A tryptophan on a helical face dotted with glutamates is the most distinctive residue of this site. The target is a hemerythrin-like domain-containing protein from Betaproteobacteria, and the binder is an antibody Fv. All structures and effects on binding described here are computed estimates, and none has been measured.

Target sequence: MAVRVHWDNNYDTGVEVVDARHRQIVAHCNALADCIDHPEGGAAGDRQFDETLAVLMALARESFSIKEVLLAEGGSHEVDDLRFEGEEFDFLASEIMTTENFERIELQSFLALWWRGHLVGAANKFRSLGRQRSVVSDRQ

Starting design: VH: EVKLVESGGGLVKPGGSLKLSCTASGITFSKVLMSWVRQIPEKRLEWVASIDNKGNIYYPDSVKGRFTISRDNVRNILYLQMSSLRSEDTALYYCARPPFIRYWGQGTLVTVSS VL: DIVMTQAAFSNPVTLGTSASISCRSTKSLLYSNGLNYLYWYLQKPGQSPQLLIYQGVLRASGVPDRFSSSGSGTDFTLRISRVEAEDVGVYYCAQMRMGTATFGGGTKLEIK

Folding the sequences together gives this model.
């Protein structure tokens, strides 16, 4: 069964560019679920899924790039954890995008679960950094 | 349809060498990670080697230095070169295809005995 | 490194009842993305292993919904409701990440 991600306040990082990309990623996870639950037949259906997946992968790469820069420039102790998550996603994306052997439901469910878990962790990292920077700014 | 067929197993003496092959079809072989997993009779499964599409290679300590995984992306063949074989290497050797080691061949038996 | 531990046998079960198979890891399989990198396999007599559960909770295609996995961190349970004769075999848990893997010793499920 396809997995849908409903936006939760726990996903909010407080950094608009990060949150905007995360909302787009969630929307594409749900668009993949729509492709599974309401399939169009034949080649049109195949193309719609593949196009949605390609956009999701591009959004993911952009999201990791932005988050890594922001955490590193902010001095976060958690930047190495984010880098490891990005490397793992790149590994999985390489396998996903280069094989046709995944069942579409298996792929969609994995991606939705993976991002849902990642969003919580990322939000925690960025809220922690934002509190740190706010305290420093108040000190002048 | 994904099909993985192992070959090259047999009887070998301790200290000897053996080269296993796995022919893959139904996949874009050059673009996927491939693995070898062995099953000691009536015992657990043990992963023994992986090679990804970028040429990165992974081994557990139990075989590192003795086993070499390689691939021929033109012929779609995965190899396992085994040397300095020991009795504990006796097992059924599976070729396995990620992700999540989902597709398995039928296995080829390696027996290391005096 | 990581050791995956299973009991060698489950209690024999009556057809149509439930079975549970436990798996324990020496290190947490719960990673920073909130996912457990845990997998379940069934090896039926005379066959290669087949994937049942991946990424902690997801059923592989073709696996009936009477198979489910629960747990997090170091302790995991595969539950089989309404056990059928075709469920006989050895169940393996595994941890897998980034091209590496570790399997448990397997738990044999038997029908009374």

Heavy- and light-chain residues carry the prefixes H: and L:, and unprefixed residues belong to the target. Numbering is sequential along each chain.

## Trial 1

L:L35W + L:S61K replaces L:Leu35 in CDR-L1, which rests against Leu113 and Trp114, and L:Ser61 in CDR-L2, which contacts Glu103 and hydrogen-bonds to Glu106. The pair is expected to reduce affinity and is set aside. The variant cannot be placed reliably, so its contacts are unknown. Both new side chains are larger and may crowd close-fitting positions, despite lysine's suitable charge.

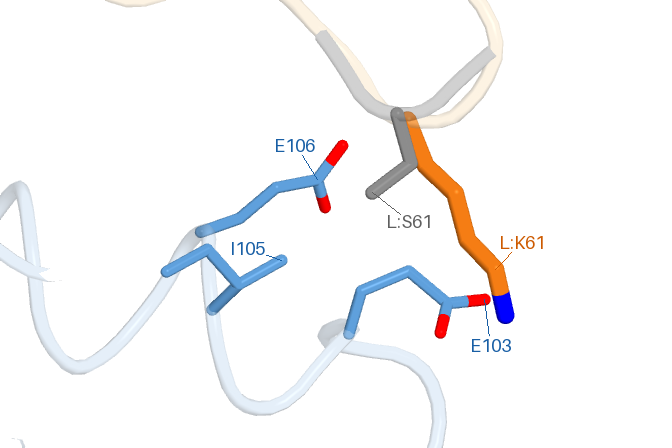
L:S61K near Glu103, Ile105 and Glu106, overlaid on the earlier pose, with the old side chain gray, the new one orange and target residues blue. Here and below, any dashes link polar atoms that lie close in one sampled model; the text follows the consensus of the predictions, so the two can differ.

## Trial 2

L:Y37H changes a CDR-L1 tyrosine that lies against Glu88 and hydrogen-bonds to it. This is predicted to be deleterious, and the tyrosine stays. The binding mode is again uncertain, but the shorter histidine plausibly cannot reach the carboxylate as the tyrosine hydroxyl does.

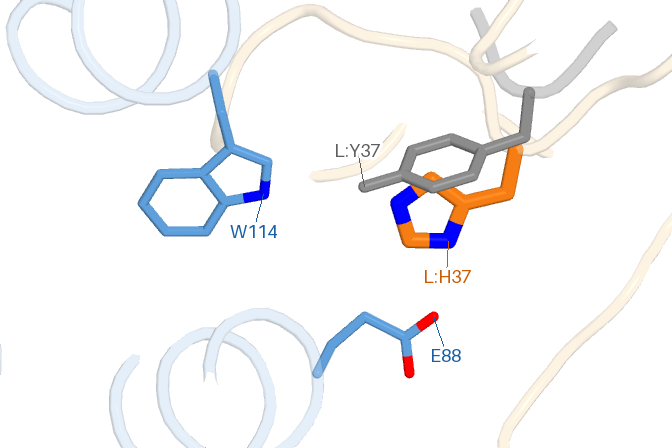
L:Y37H with Glu88 and Trp114.

## Trial 3

H:I27Y + L:G99A alters H:Ile27 in CDR-H1, which grazes Asn101, and L:Gly99 in CDR-L3, which has no persistent target contact. The result is a predicted gain, and the variant becomes the working design. Neither new residue engages the target consistently. Elsewhere, L:Ser32 gains a hydrogen bond to Lys125 and L:Tyr54 meets Phe110, while H:Arg97 leaves Asn101. The effect may be indirect, through loop shape, and cannot be assigned to either substitution.

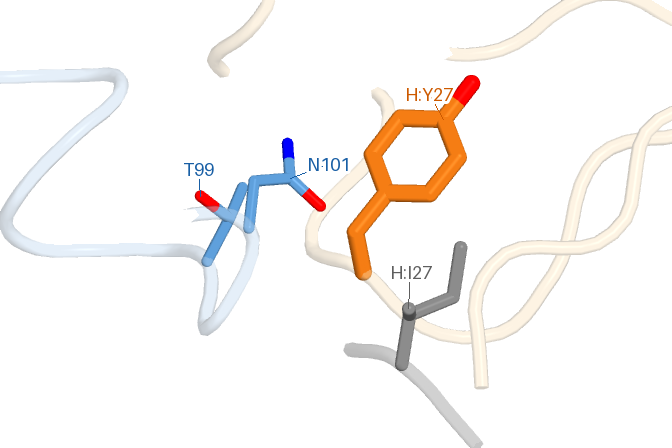
H:I27Y with Thr99 and Asn101.

## Trial 4

L:G34Y adds a side chain in CDR-L1, where the glycine only brushes Gly117. It is expected to enhance affinity greatly and is carried forward. L:Tyr34 lies across Gly117, Val120 and Gly121 and hydrogen-bonds to Asn124, although L:Ser32 loses its bond to Asp81. The target's glycines probably leave a shallow hollow on the helix, which a flat ring can cover while its hydroxyl reaches a polar partner.

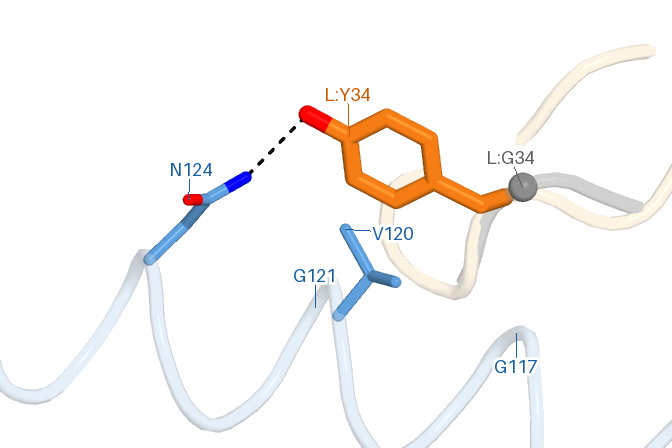
L:G34Y with Gly117, Val120, Gly121 and Asn124.

## Trial 5

L:L35Y + L:L58F exchanges two leucines for aromatics. L:Leu35 contacts Leu113 and Trp114, and L:Leu58 in CDR-L2 contacts Ser109, Phe110 and Leu113. A large predicted loss follows, so both leucines remain. L:Tyr35 hydrogen-bonds to Trp114 but leaves Leu113, which L:Phe58 scarcely reaches. The Fv moves, and CDR-H1 gives up contacts with Phe91, Glu95 and Thr98. One or both rings may be too bulky here.

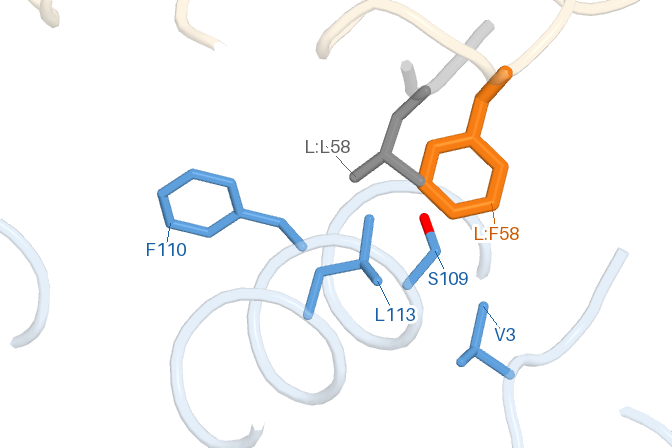
L:L58F with Val3, Ser109, Phe110 and Leu113.

## Trial 6

H:T28R + L:A60S changes two peripheral residues, lightly touching Thr98 and Glu106 respectively. The pair is predicted to be neutral and is not kept. H:Arg28 only skims Met97 and Thr98, while L:Ser60 hydrogen-bonds to Glu106. That glutamate already has partners, so another may add little.

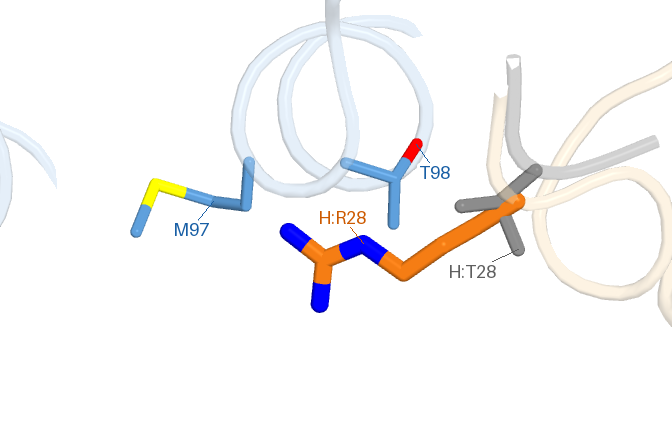
H:T28R with Met97 and Thr98.

## Trial 7

H:K31D + L:Q55Y replaces H:Lys31 in CDR-H1, which leans on Thr98, and L:Gln55 in CDR-L2, which lies against Phe110 and Leu113. The pair is expected to help and enters the working design. L:Tyr55 contacts Phe110 and Trp114 and hydrogen-bonds to Glu88, whereas H:Asp31 makes only glancing contact with Phe91 and Ser94. CDR-H3 gains contacts with Leu92, Glu95 and Asn101 but leaves Phe110, and CDR-H1 loses its hold on Glu95. Tyrosine seems suited to an aromatic patch bordered by an acid, though its contribution is not isolated.

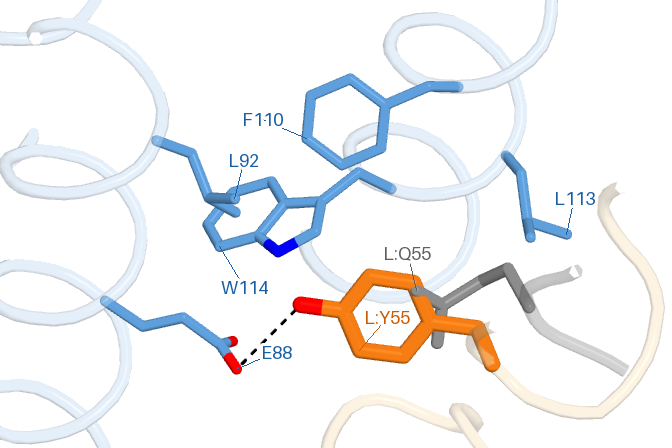
L:Q55Y with Glu88, Leu92, Phe110, Leu113 and Trp114.

## Trial 8

H:Y27L revisits a residue that now sits loosely beside Thr98 and Thr99. Predicted affinity is essentially unchanged, and the tyrosine is retained. Leucine makes the same faint contacts, suggesting that this position does not need a ring.

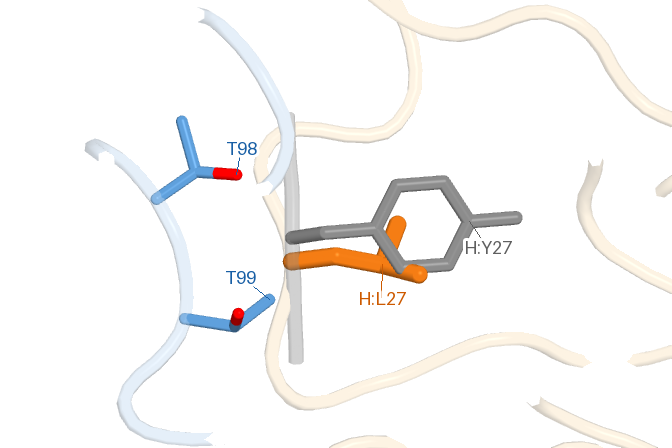
H:Y27L with Thr98 and Thr99.

## Trial 9

L:L35M + L:Y37N replaces the leucine on Leu113 and Trp114 and the tyrosine that contacts Phe84 and bonds to Glu88. This is expected to hurt, and the working design stands. L:Met35 keeps only Leu113, and L:Asn37 has no lasting contact. As with histidine, a shorter residue at L:37 probably falls short of Glu88, though losing the contact with Trp114 may also matter.

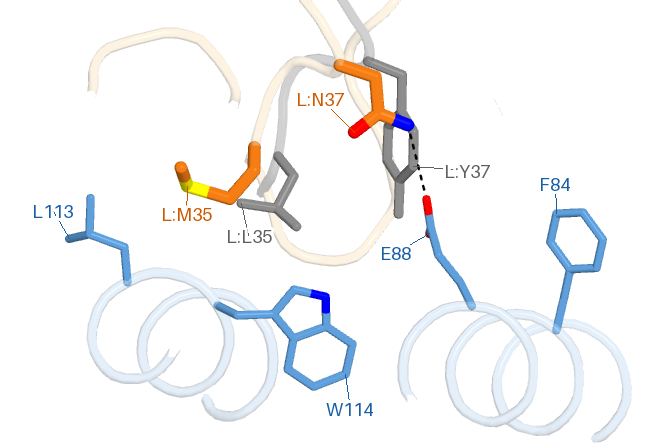
L:L35M + L:Y37N with Phe84, Glu88, Leu113 and Trp114.

## Trial 10

H:Y27K + L:S32Y changes the tyrosine near Thr98 and Thr99 and the CDR-L1 serine that now hydrogen-bonds to both Asp81 and Lys125. The pair is expected to reduce affinity sharply and is dropped. H:Lys27 just reaches Glu100. L:Tyr32 rests against Asp81 and Glu85 and bonds to the Asp81 backbone, but no longer to Lys125. CDR-H3 loses contacts with Leu92, Glu95 and Asn101. A ring in place of the small serine may disturb the fit, although the lysine could share responsibility.

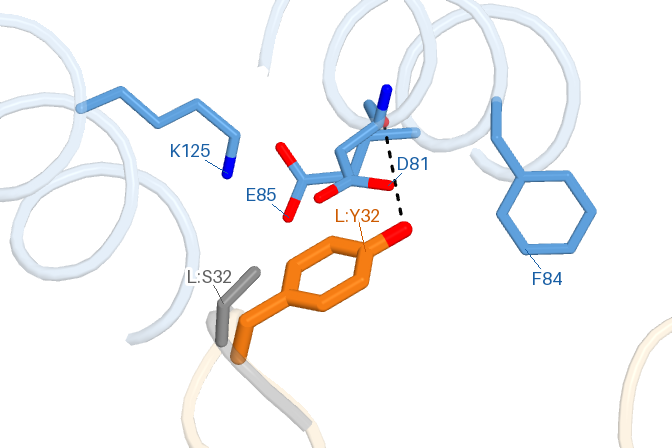
L:S32Y with Asp81, Phe84, Glu85 and Lys125.

## Trial 11

H:V32I + H:D52E lengthens H:Val32 in CDR-H1, marginally in contact with Phe91 and Ser94, and H:Asp52 in CDR-H2, which has no regular partner. The change is predicted to be neutral and is not adopted. H:Ile32 grazes Glu95 and H:Glu52 remains unengaged, so both seem peripheral. Contacts with Leu92, Glu95 and Phe110 lapse elsewhere without evident cost.

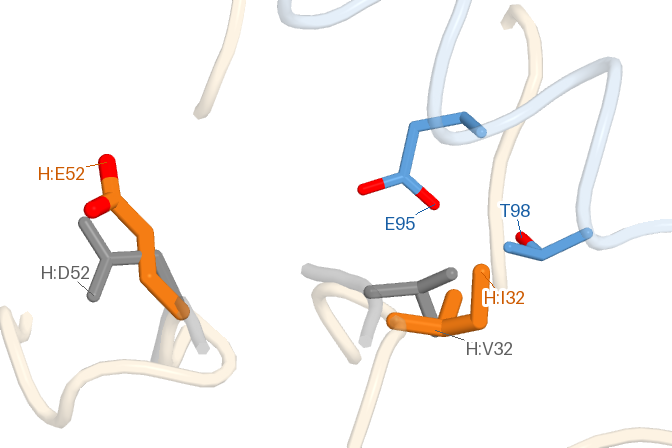
H:V32I + H:D52E with Glu95 and Thr98, the old binder overlaid on the new pose.

## Trial 12

L:S32A + L:Y55R removes the serine linking Asp81 and Lys125 and the tyrosine spanning Glu88, Phe110 and Trp114. The pair is predicted to be strongly deleterious and is discarded. L:Ala32 merely brushes Gly117. L:Arg55 forms a salt bridge with Glu88 but lacks the aromatic contacts, and the Fv repositions, with CDR-H3 losing contacts at Leu92 and Glu95. The new charge pair apparently cannot offset the combined loss of packing and hydrogen bonds.

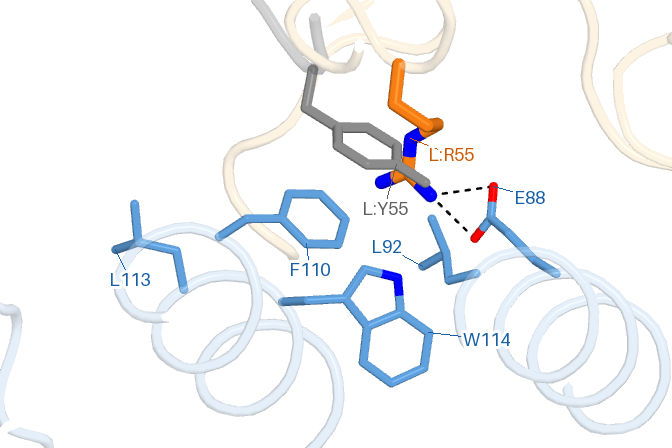
L:Y55R with Glu88, Leu92, Phe110, Leu113 and Trp114.

## Trial 13

H:R102I replaces the CDR-H3 arginine that forms salt bridges with Glu95 and Glu106 and lies against Phe102. This is a predicted loss, so the arginine stays. H:Ile102 finds no stable partner, and neighboring contacts also disappear, including those of L:Tyr54 with Glu106. A long, positive side chain probably serves both to reach the glutamates and to balance their charge.

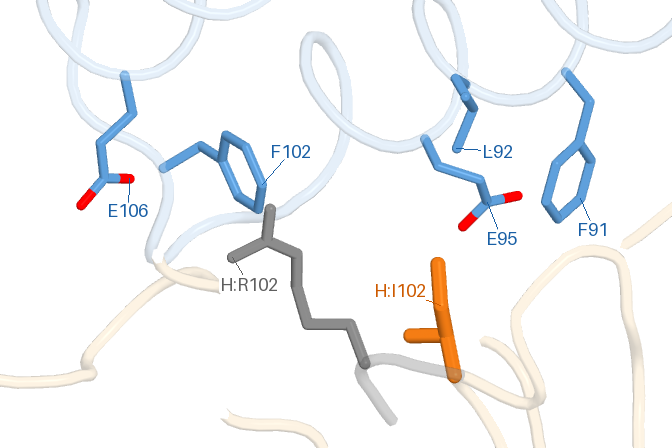
H:R102I with Phe91, Leu92, Glu95, Phe102 and Glu106.

## Trial 14

H:D31R + L:Y54L changes the aspartate lying loosely by Phe91 and Ser94 and a framework tyrosine that bonds to Glu106 and contacts Phe110. The pair is expected to hurt considerably and is not retained. H:Arg31 hardly reaches Ser94, L:Leu54 disengages, and L:Tyr55 loses Trp114. Removal of the well-connected tyrosine is the likelier cause, though it is not tested alone.

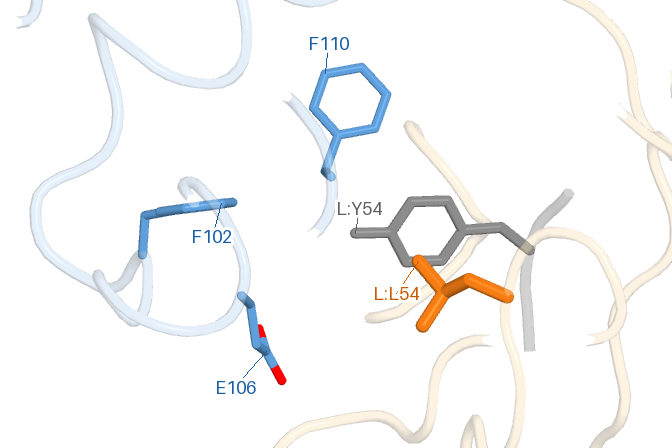
L:Y54L with Phe102, Glu106 and Phe110.

## Trial 15

L:S32N + L:Y55L again replaces the serine bonded to Asp81 and Lys125 and the tyrosine on Glu88, Phe110 and Trp114. The predicted loss is large, leaving the working design unchanged. The Fv settles differently, with L:Asn32 beside Gly117 and bonded to the Trp114 backbone, and L:Tyr34 away from Val120. L:Leu55 keeps only Phe110. Like arginine, it seems to supply just part of what tyrosine offers, although both accompany a substitution at L:32.

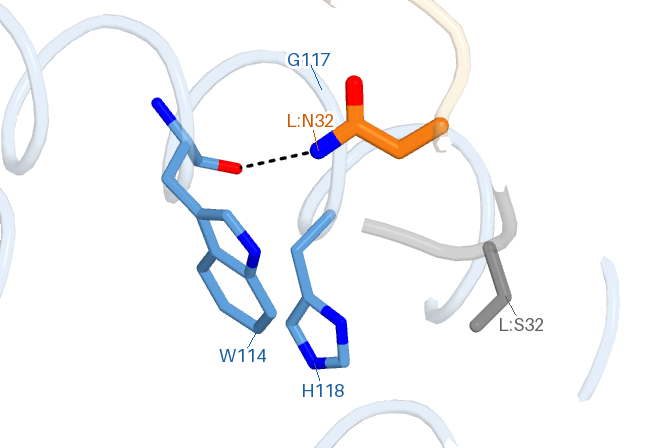
L:S32N with Trp114, Gly117 and His118, the old binder overlaid on the new pose.

## Final design

The best design is that of trial 7, carrying H:I27Y + H:K31D + L:G34Y + L:Q55Y + L:G99A. Its interface is modelled with confidence, and its predicted affinity is far above that of the start.

Final sequence: VH: EVKLVESGGGLVKPGGSLKLSCTASGYTFSDVLMSWVRQIPEKRLEWVASIDNKGNIYYPDSVKGRFTISRDNVRNILYLQMSSLRSEDTALYYCARPPFIRYWGQGTLVTVSS VL: DIVMTQAAFSNPVTLGTSASISCRSTKSLLYSNYLNYLYWYLQKPGQSPQLLIYYGVLRASGVPDRFSSSGSGTDFTLRISRVEAEDVGVYYCAQMRMATATFGGGTKLEIK

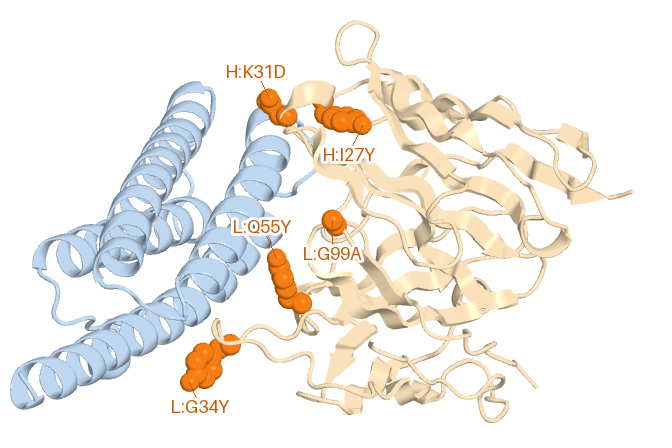
The final complex, with the target pale blue, the binder pale orange and side chains that differ from the start as orange spheres.

The predictions favor tyrosines where a flat or nonpolar surface adjoins a hydrogen-bond partner. The clearest case is L:Tyr34, covering Val120 and Gly121 and reaching Asn124. L:Tyr37 and L:Tyr55 combine aromatic contacts with bonds to Glu88, and L:Tyr54 does likewise at Glu106. A long cation at H:102 suits Glu95 and Glu106. On evidence from paired substitutions only, leucines are preferred at L:35 and L:58, against Leu113, and serines at L:32 and L:61, beside charged residues.

The predictions argue against adding bulk at those leucines and serines, replacing the contacting tyrosines, or removing the charge at H:102. Modest changes at the loosely engaged heavy-chain rim appear to make little difference.